Side-chain swaps in a minibinder against cytochrome c oxidase assembly factor 6 homolog

The binder covers a mostly helical surface of cytochrome c oxidase assembly factor 6 homolog, where aromatic rings lie among charged side chains. The starting design has 68 residues in three helices. All structures and binding effects here are computed, and none has been tested experimentally.

Target: MAAPSMKERQDCWGARDAYWKCLDEHTEDASQCKKLRSSFESSCPQQWIKYFDKRRDYLKFKEKFEAGQFEPSQTTAKS

Starting binder: SLMEEAIEILEILEDLFEELEAGDLSESERREVKRMIRRYMRMLFEVEMMMYESGEGPNEDIAELANQ

Folding the sequences together gives this model.
Amino acid sequence: MAAPSMKERQDCWGARDAYWKCLDEHTEDASQCKKLRSSFESSCPQQWIKYFDKRRDYLKFKEKFEAGQFEPSQTTAKS
Amino acid sequence: SLMEEAIEILEILEDLFEELEAGDLSESERREVKRMIRRYMRMLFEVEMMMYESGEGPNEDIAELANQ
């Protein structure tokens, strides 16, 4: 299938944003966002959905990584 | 494709973050994993910029900026 039109892209981005906002509000609990998930899946190309899901997970890890929260204390390691 | 490359990079990053989080790495292994994370983060940015510049990629909001 060809790339989505601008209207289709805008619909997809809107659905993504609504779903991501719901995840933000429910502490990443997707089970409380099923209706919005379905809209997201209906509005976006399948490959974009896979990309957006992976990128959201990445952004959460990146935020933690840049805040230093992946760094266990050096003093707990024996050496 | 650029999208497939971006997804692969994201999958590699996910694995690397999980290795860091597991906490069983020596000090030198932890430094190496962090170095790889930073390398793949740069690669991801470059691929995402190429997708954005194509005008047909999935990203809406990366465009800010480059001009300073």

Each mutant is built on the current lead, initially the starting design. Residues belong to the binder unless labeled as the target's.

1. Predicted binding after swapping E to A at position 4, D to T at 24 and E to Y at 60 is about unchanged. Y60 still rests against target W13. It sheds a repulsion from target D17 but also a salt bridge to target R16, effects that may cancel. The other positions contribute little contact.

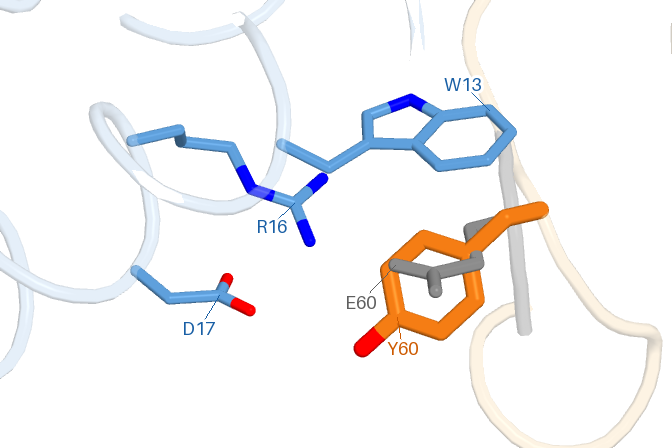
E to Y at 60 beside target W13, R16 and D17, with the old side chain gray, the new one orange and target residues blue. Dashes in these pictures mark polar contacts in a single prediction; the text counts only contacts that most of the models share.

2. In simulations, the mutant with A to K at position 6, E to Y at 21 and E to N at 27 is predicted to bind less favorably than the current lead. K6 hydrogen-bonds to target Y51, but E48 and M51 stop packing against that ring, suggesting crowding. Y21 also forfeits a salt bridge to target K64.

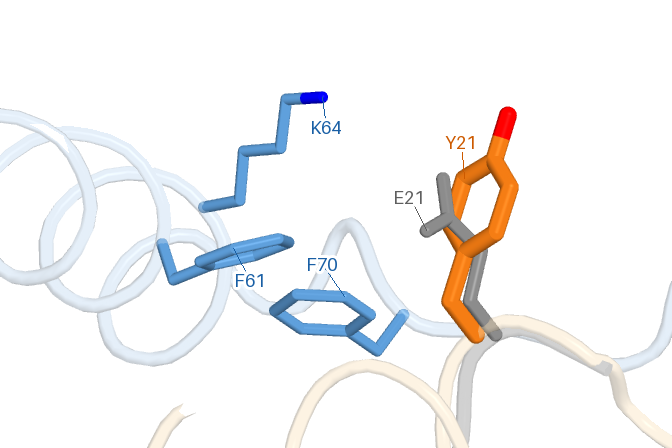
E to Y at 21, with target F61, K64 and F70.

3. Once F to N at position 17, I to L at 37 and R to V at 38 are made, the binder is expected to bind about as before. Of target Y58, F61, F65 and F70, all touched by F17, the smaller N17 keeps only F61. L37 and M41 now reach that ring too, perhaps compensating.

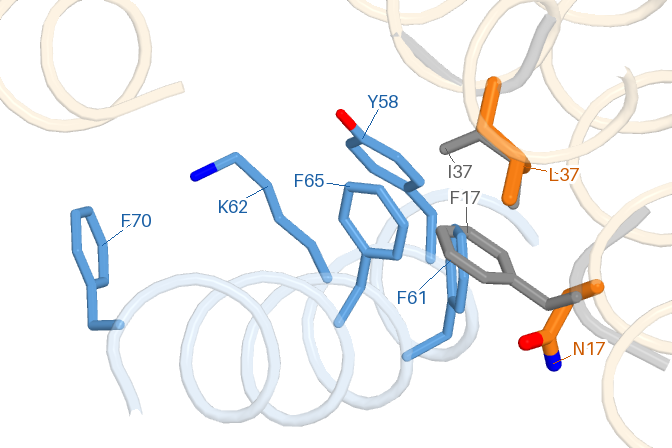
F to N at 17 and I to L at 37, with target Y58, F61, F65 and F70.

4. With E to M at position 56 and E to Y at 60 in place, the binder roughly matches the current lead in predicted binding. M56 touches target A3 as the glutamate did. Y60 trades the salt bridge to target R16 for a hydrogen bond to target D17, apparently an even exchange.

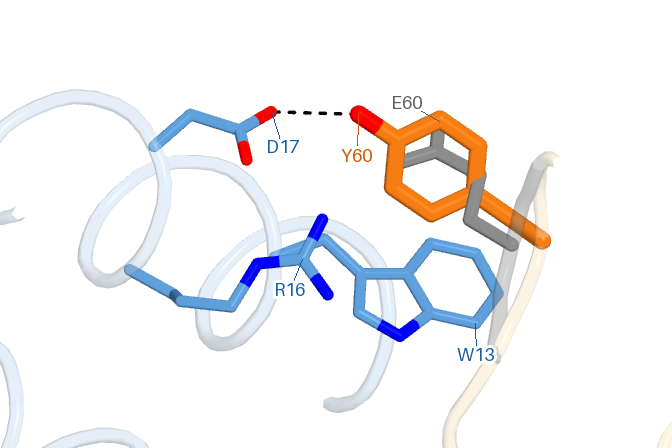
E to Y at 60, with target W13, R16 and D17.

5. Predicted affinity for the mutant with A to V at position 6, E to M at 48 and G to V at 57 goes down. Nonpolar M48 loses the hydrogen bond to target Y51 and the salt bridge to target R55, which pairs with E64 instead. In the loop, P58 loses its backbone hydrogen bond to target W13. Any of the swaps could be responsible.

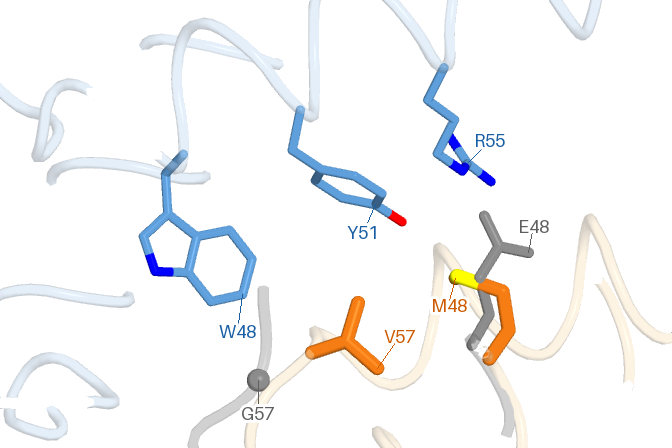
E to M at 48 and G to V at 57, with target W48, Y51 and R55.

6. Computed binding after E to S at position 4, I to K at 7 and R to A at 30 is essentially unchanged. K7 lies against target K50 and Y51, its carbon chain presumably standing in for isoleucine. E4 and R30 only graze the target to begin with.

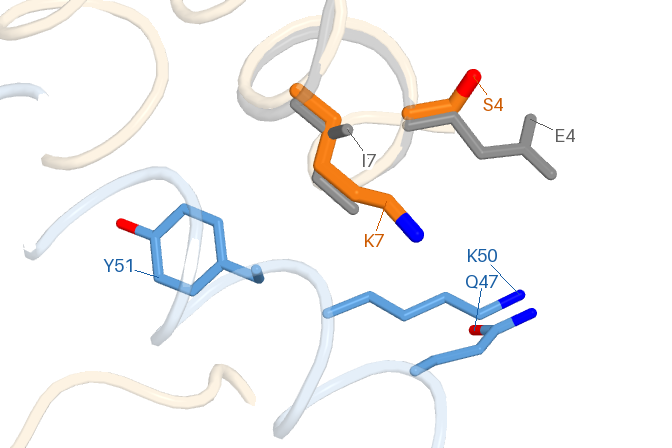
I to K at 7 and E to S at 4, with target Q47, K50 and Y51.

7. In the modeled complex, the mutant with E to Q at position 11, L to I at 20 and E to R at 48 is expected to bind about as favorably as the current lead. Q11 hydrogen-bonds to target K54, while I20 loses target F65 and F70. R48 retains a hydrogen bond to target Y51 but puts positive charge near target R55, possibly offset by a new salt bridge from E64 to that residue.

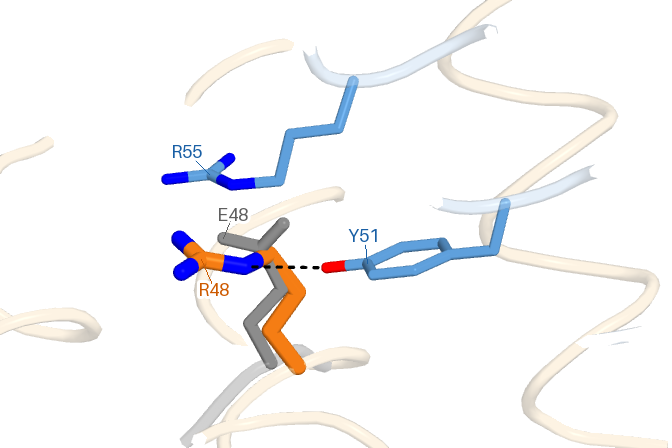
E to R at 48, with target Y51 and R55.

8. Once E to M at position 56, G to I at 57 and E to Y at 60 are made, the binder is predicted to bind more tightly. The loop resettles: I57 packs against target Y51 and F52, and M56 meets target W48 and forms a backbone hydrogen bond with target W13. Y60 hydrogen-bonds to target D17 while D61 takes over target R16. Mutant 4 differs only in lacking I57, so isoleucine makes the difference in this combination, probably by burying its side chain against the rings. All three swaps carry forward.

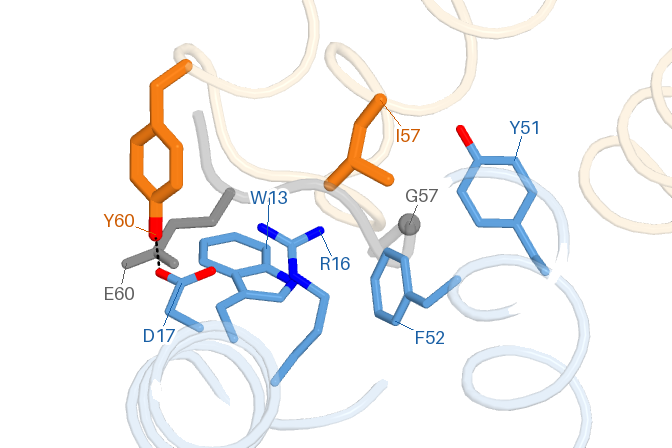
E to Y at 60 and G to I at 57, with target W13, R16, D17, Y51 and F52, the old binder overlaid on the new pose.

9. With E to W at position 14, P to V at 58 and E to W at 64, the binder is predicted to underperform the current lead. W14 exchanges a salt bridge to target K54 for contact with target D57 and F61, and W64 reaches target L59 and K62. However, E48 and I57 stop packing against target Y51 and M56 loses its backbone hydrogen bond, which may outweigh those gains.

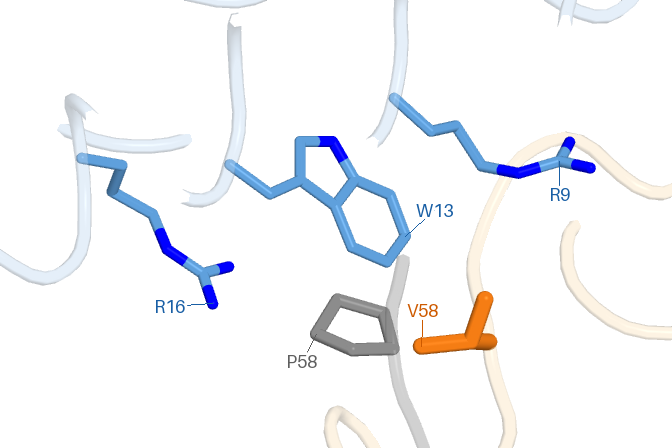
P to V at 58, with target R9, W13 and R16.

10. Predicted affinity with E to P at position 48 and Y to F at 60 falls sharply. Proline, which tends to disrupt helices, loses the polar links to target Y51 and R55. F60 lacks the hydroxyl to bond with target D17. The pose shifts, and I57 leaves target Y51 and F52.

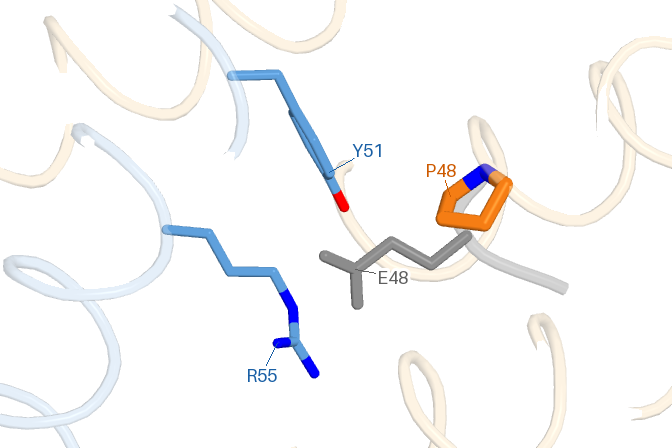
E to P at 48, with target Y51 and R55.

11. Modeled binding after E to L at position 14 and L to E at 65 is improved. L14 gives up the salt bridge to target K54 to lie against target D57, Y58 and F61, a partly aromatic patch that plausibly suits leucine. Position 65, previously without steady contact, gains a salt bridge to target K62. Both swaps join the current lead, their separate contributions unknown.

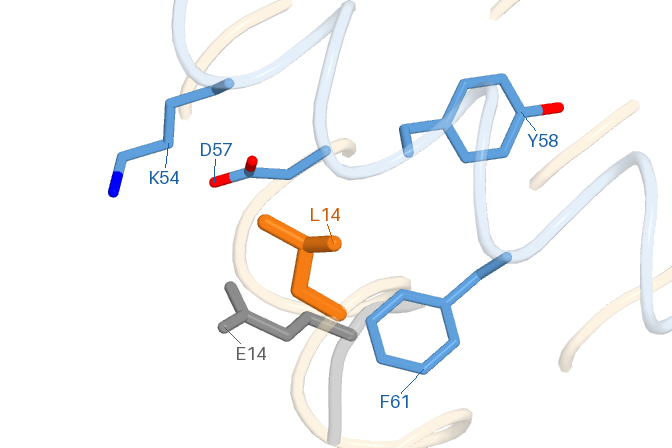
E to L at 14, with target K54, D57, Y58 and F61.

12. In simulations, the mutant with A to L at position 6, L to I at 20 and I to W at 57 is predicted to bind far less favorably than the current lead. W57 sits against target R9 and W13 instead of target Y51 and F52. L6 still touches target Y51, but E48 and M51 lose their packing there, suggesting too much bulk nearby. I20 loses target F65.

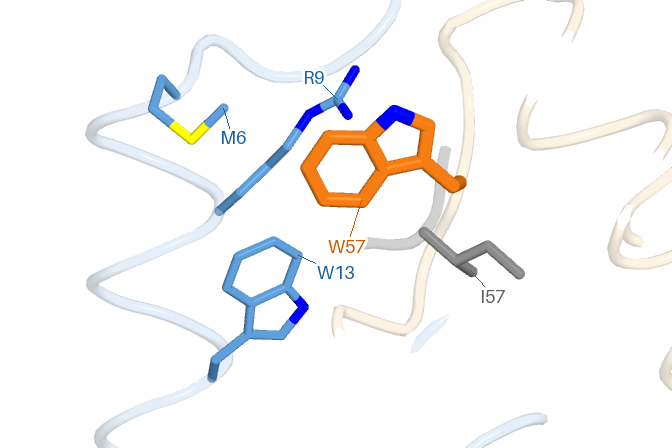
I to W at 57, with target M6, R9 and W13, the old binder overlaid on the new pose.

13. Once L to I at position 13, F to L at 17 and Q to S at 68 are made, the binder is expected to bind more loosely. I13 keeps target Y58 and S68 hydrogen-bonds to target K62, but L17 retains only target F61. Mutant 3 tolerates a similar loss, perhaps because of added packing from the second helix that is absent here.

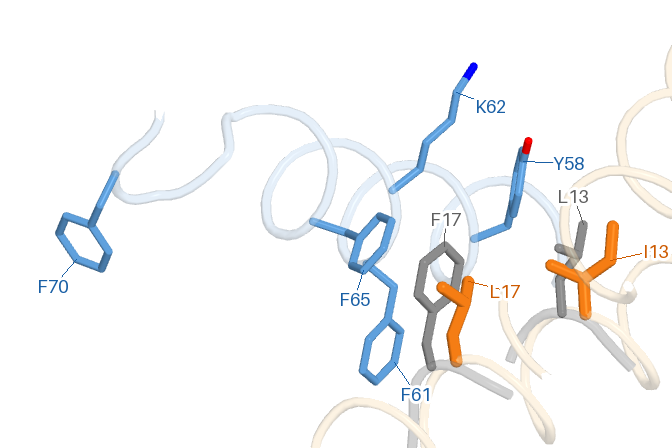
F to L at 17 and L to I at 13, with target Y58, F61, F65 and F70.

14. With E to R at position 18, N to M at 59 and A to L at 66, the binder outperforms the current lead in predicted binding. R18 lies against target F61, which the glutamate only brushes. Neither M59 nor L66 makes steady target contact, so the contacts cannot say whether they help. All three swaps are kept.

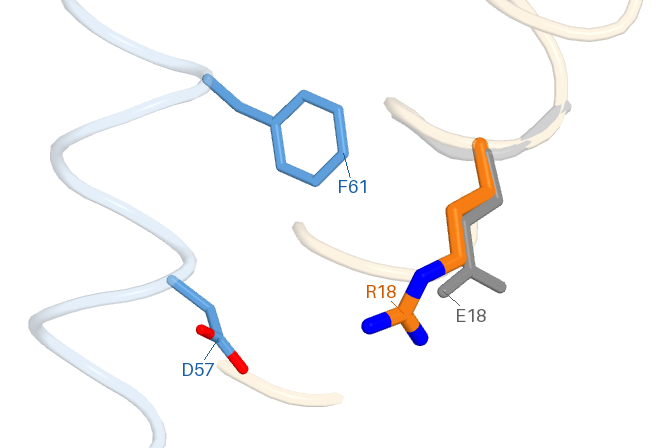
E to R at 18, with target D57 and F61.

15. Predicted affinity with M to N at position 56, I to E at 57 and Y to P at 60 drops steeply. The now polar loop residues abandon target W48, Y51 and F52, consistent with that patch preferring nonpolar partners. P60 touches target Y51 but loses the hydrogen bond to target D17.

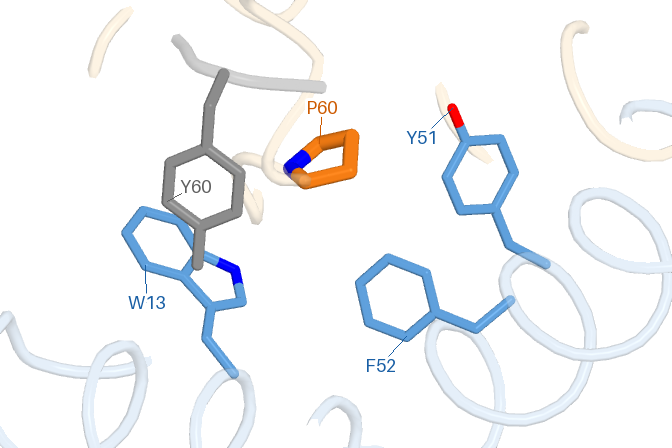
Y to P at 60, with target W13, Y51 and F52, the old binder overlaid on the new pose.

16. Computed binding after A to R at position 6 and M to L at 41 is greatly reduced. R6 hydrogen-bonds to target Y51 while E48 loses its hold on that ring, suggesting competition, as in mutant 2. The shorter, branched L41 keeps target Y58 but misses target K62 and F65.

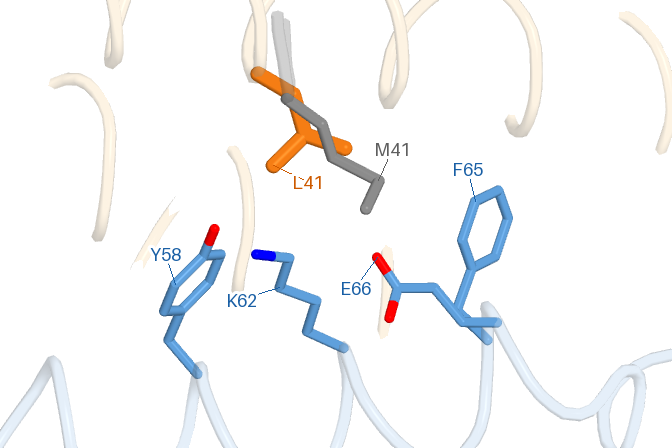
M to L at 41, with target Y58, K62, F65 and E66.

17. In the modeled complex, the mutant with K to F at position 34 and D to P at 61 is expected to bind much less favorably than the current lead. F34 adds contact with target E71 and P72, but P61 loses the salt bridge to target R16. The links from Y60 to target D17 and from E65 to target K62 also break, so proline may distort the third helix.

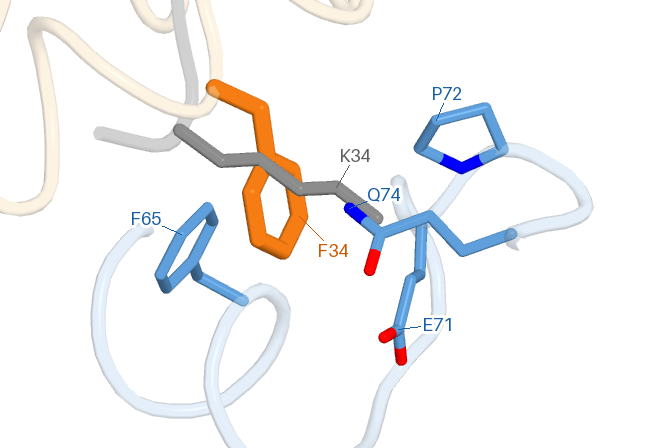
K to F at 34, with target F65, E71, P72 and Q74.

18. Once R to Y at position 18 and D to W at 61 are made, the binder is predicted to bind far more loosely. Y18 keeps target F61. W61 replaces a salt bridge with packing against target W13, R16 and F52 and a hydrogen bond to target D17. Meanwhile I57 loses target Y51 and F52, possibly displaced by the large ring.

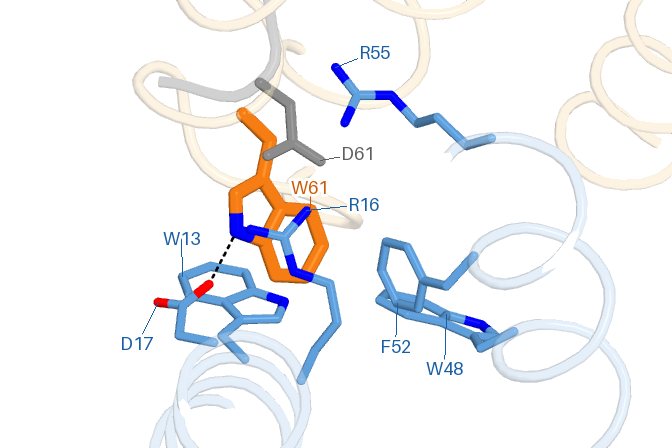
D to W at 61, with target W13, R16, D17 and F52.

Mutant 14 is the best design, with predicted binding far better than the start. It combines the swaps from mutants 8, 11 and 14.

Final binder: SLMEEAIEILEILLDLFRELEAGDLSESERREVKRMIRRYMRMLFEVEMMMYESGMIPMYDIAEELNQ

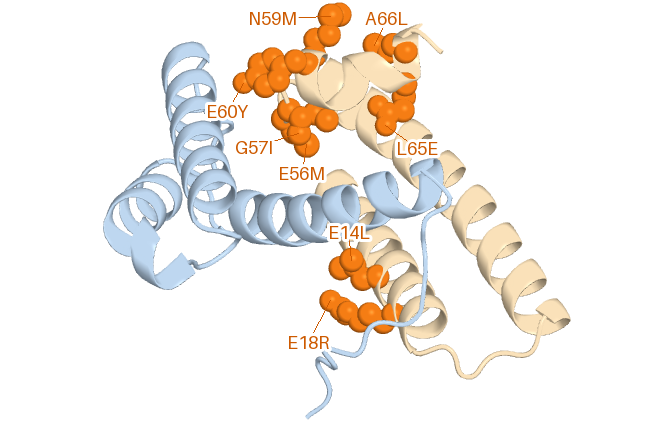
The final complex, with the target pale blue, the binder pale orange and side chains that differ from the start as orange spheres.

The predictions favor a nonpolar face along the target's aromatic residues. M3, I7 and L10 cover target Y51, while L13, L14, F17, L20, M41 and L44 spread over target Y58, F61, F65 and F70, with R18 also meeting target F61. The best-isolated gain is I57 against target Y51 and F52, in the company of M56 and Y60. Polar partners complete the interface: E48 for target Y51 and R55 (though arginine is tolerated in one combination), Y60 for target D17, and acidic residues at 61 and 65 for target R16 and K62.

The predictions favor keeping position 6 small, since every mutant enlarging it fares worse. They also disfavor proline at 48, 60 or 61, tryptophan at 57 or 61, and a polar pair at 56 and 57, although all these cautions come from combined swaps. New contacts appear to be a poor trade when they cost the packing around target Y51.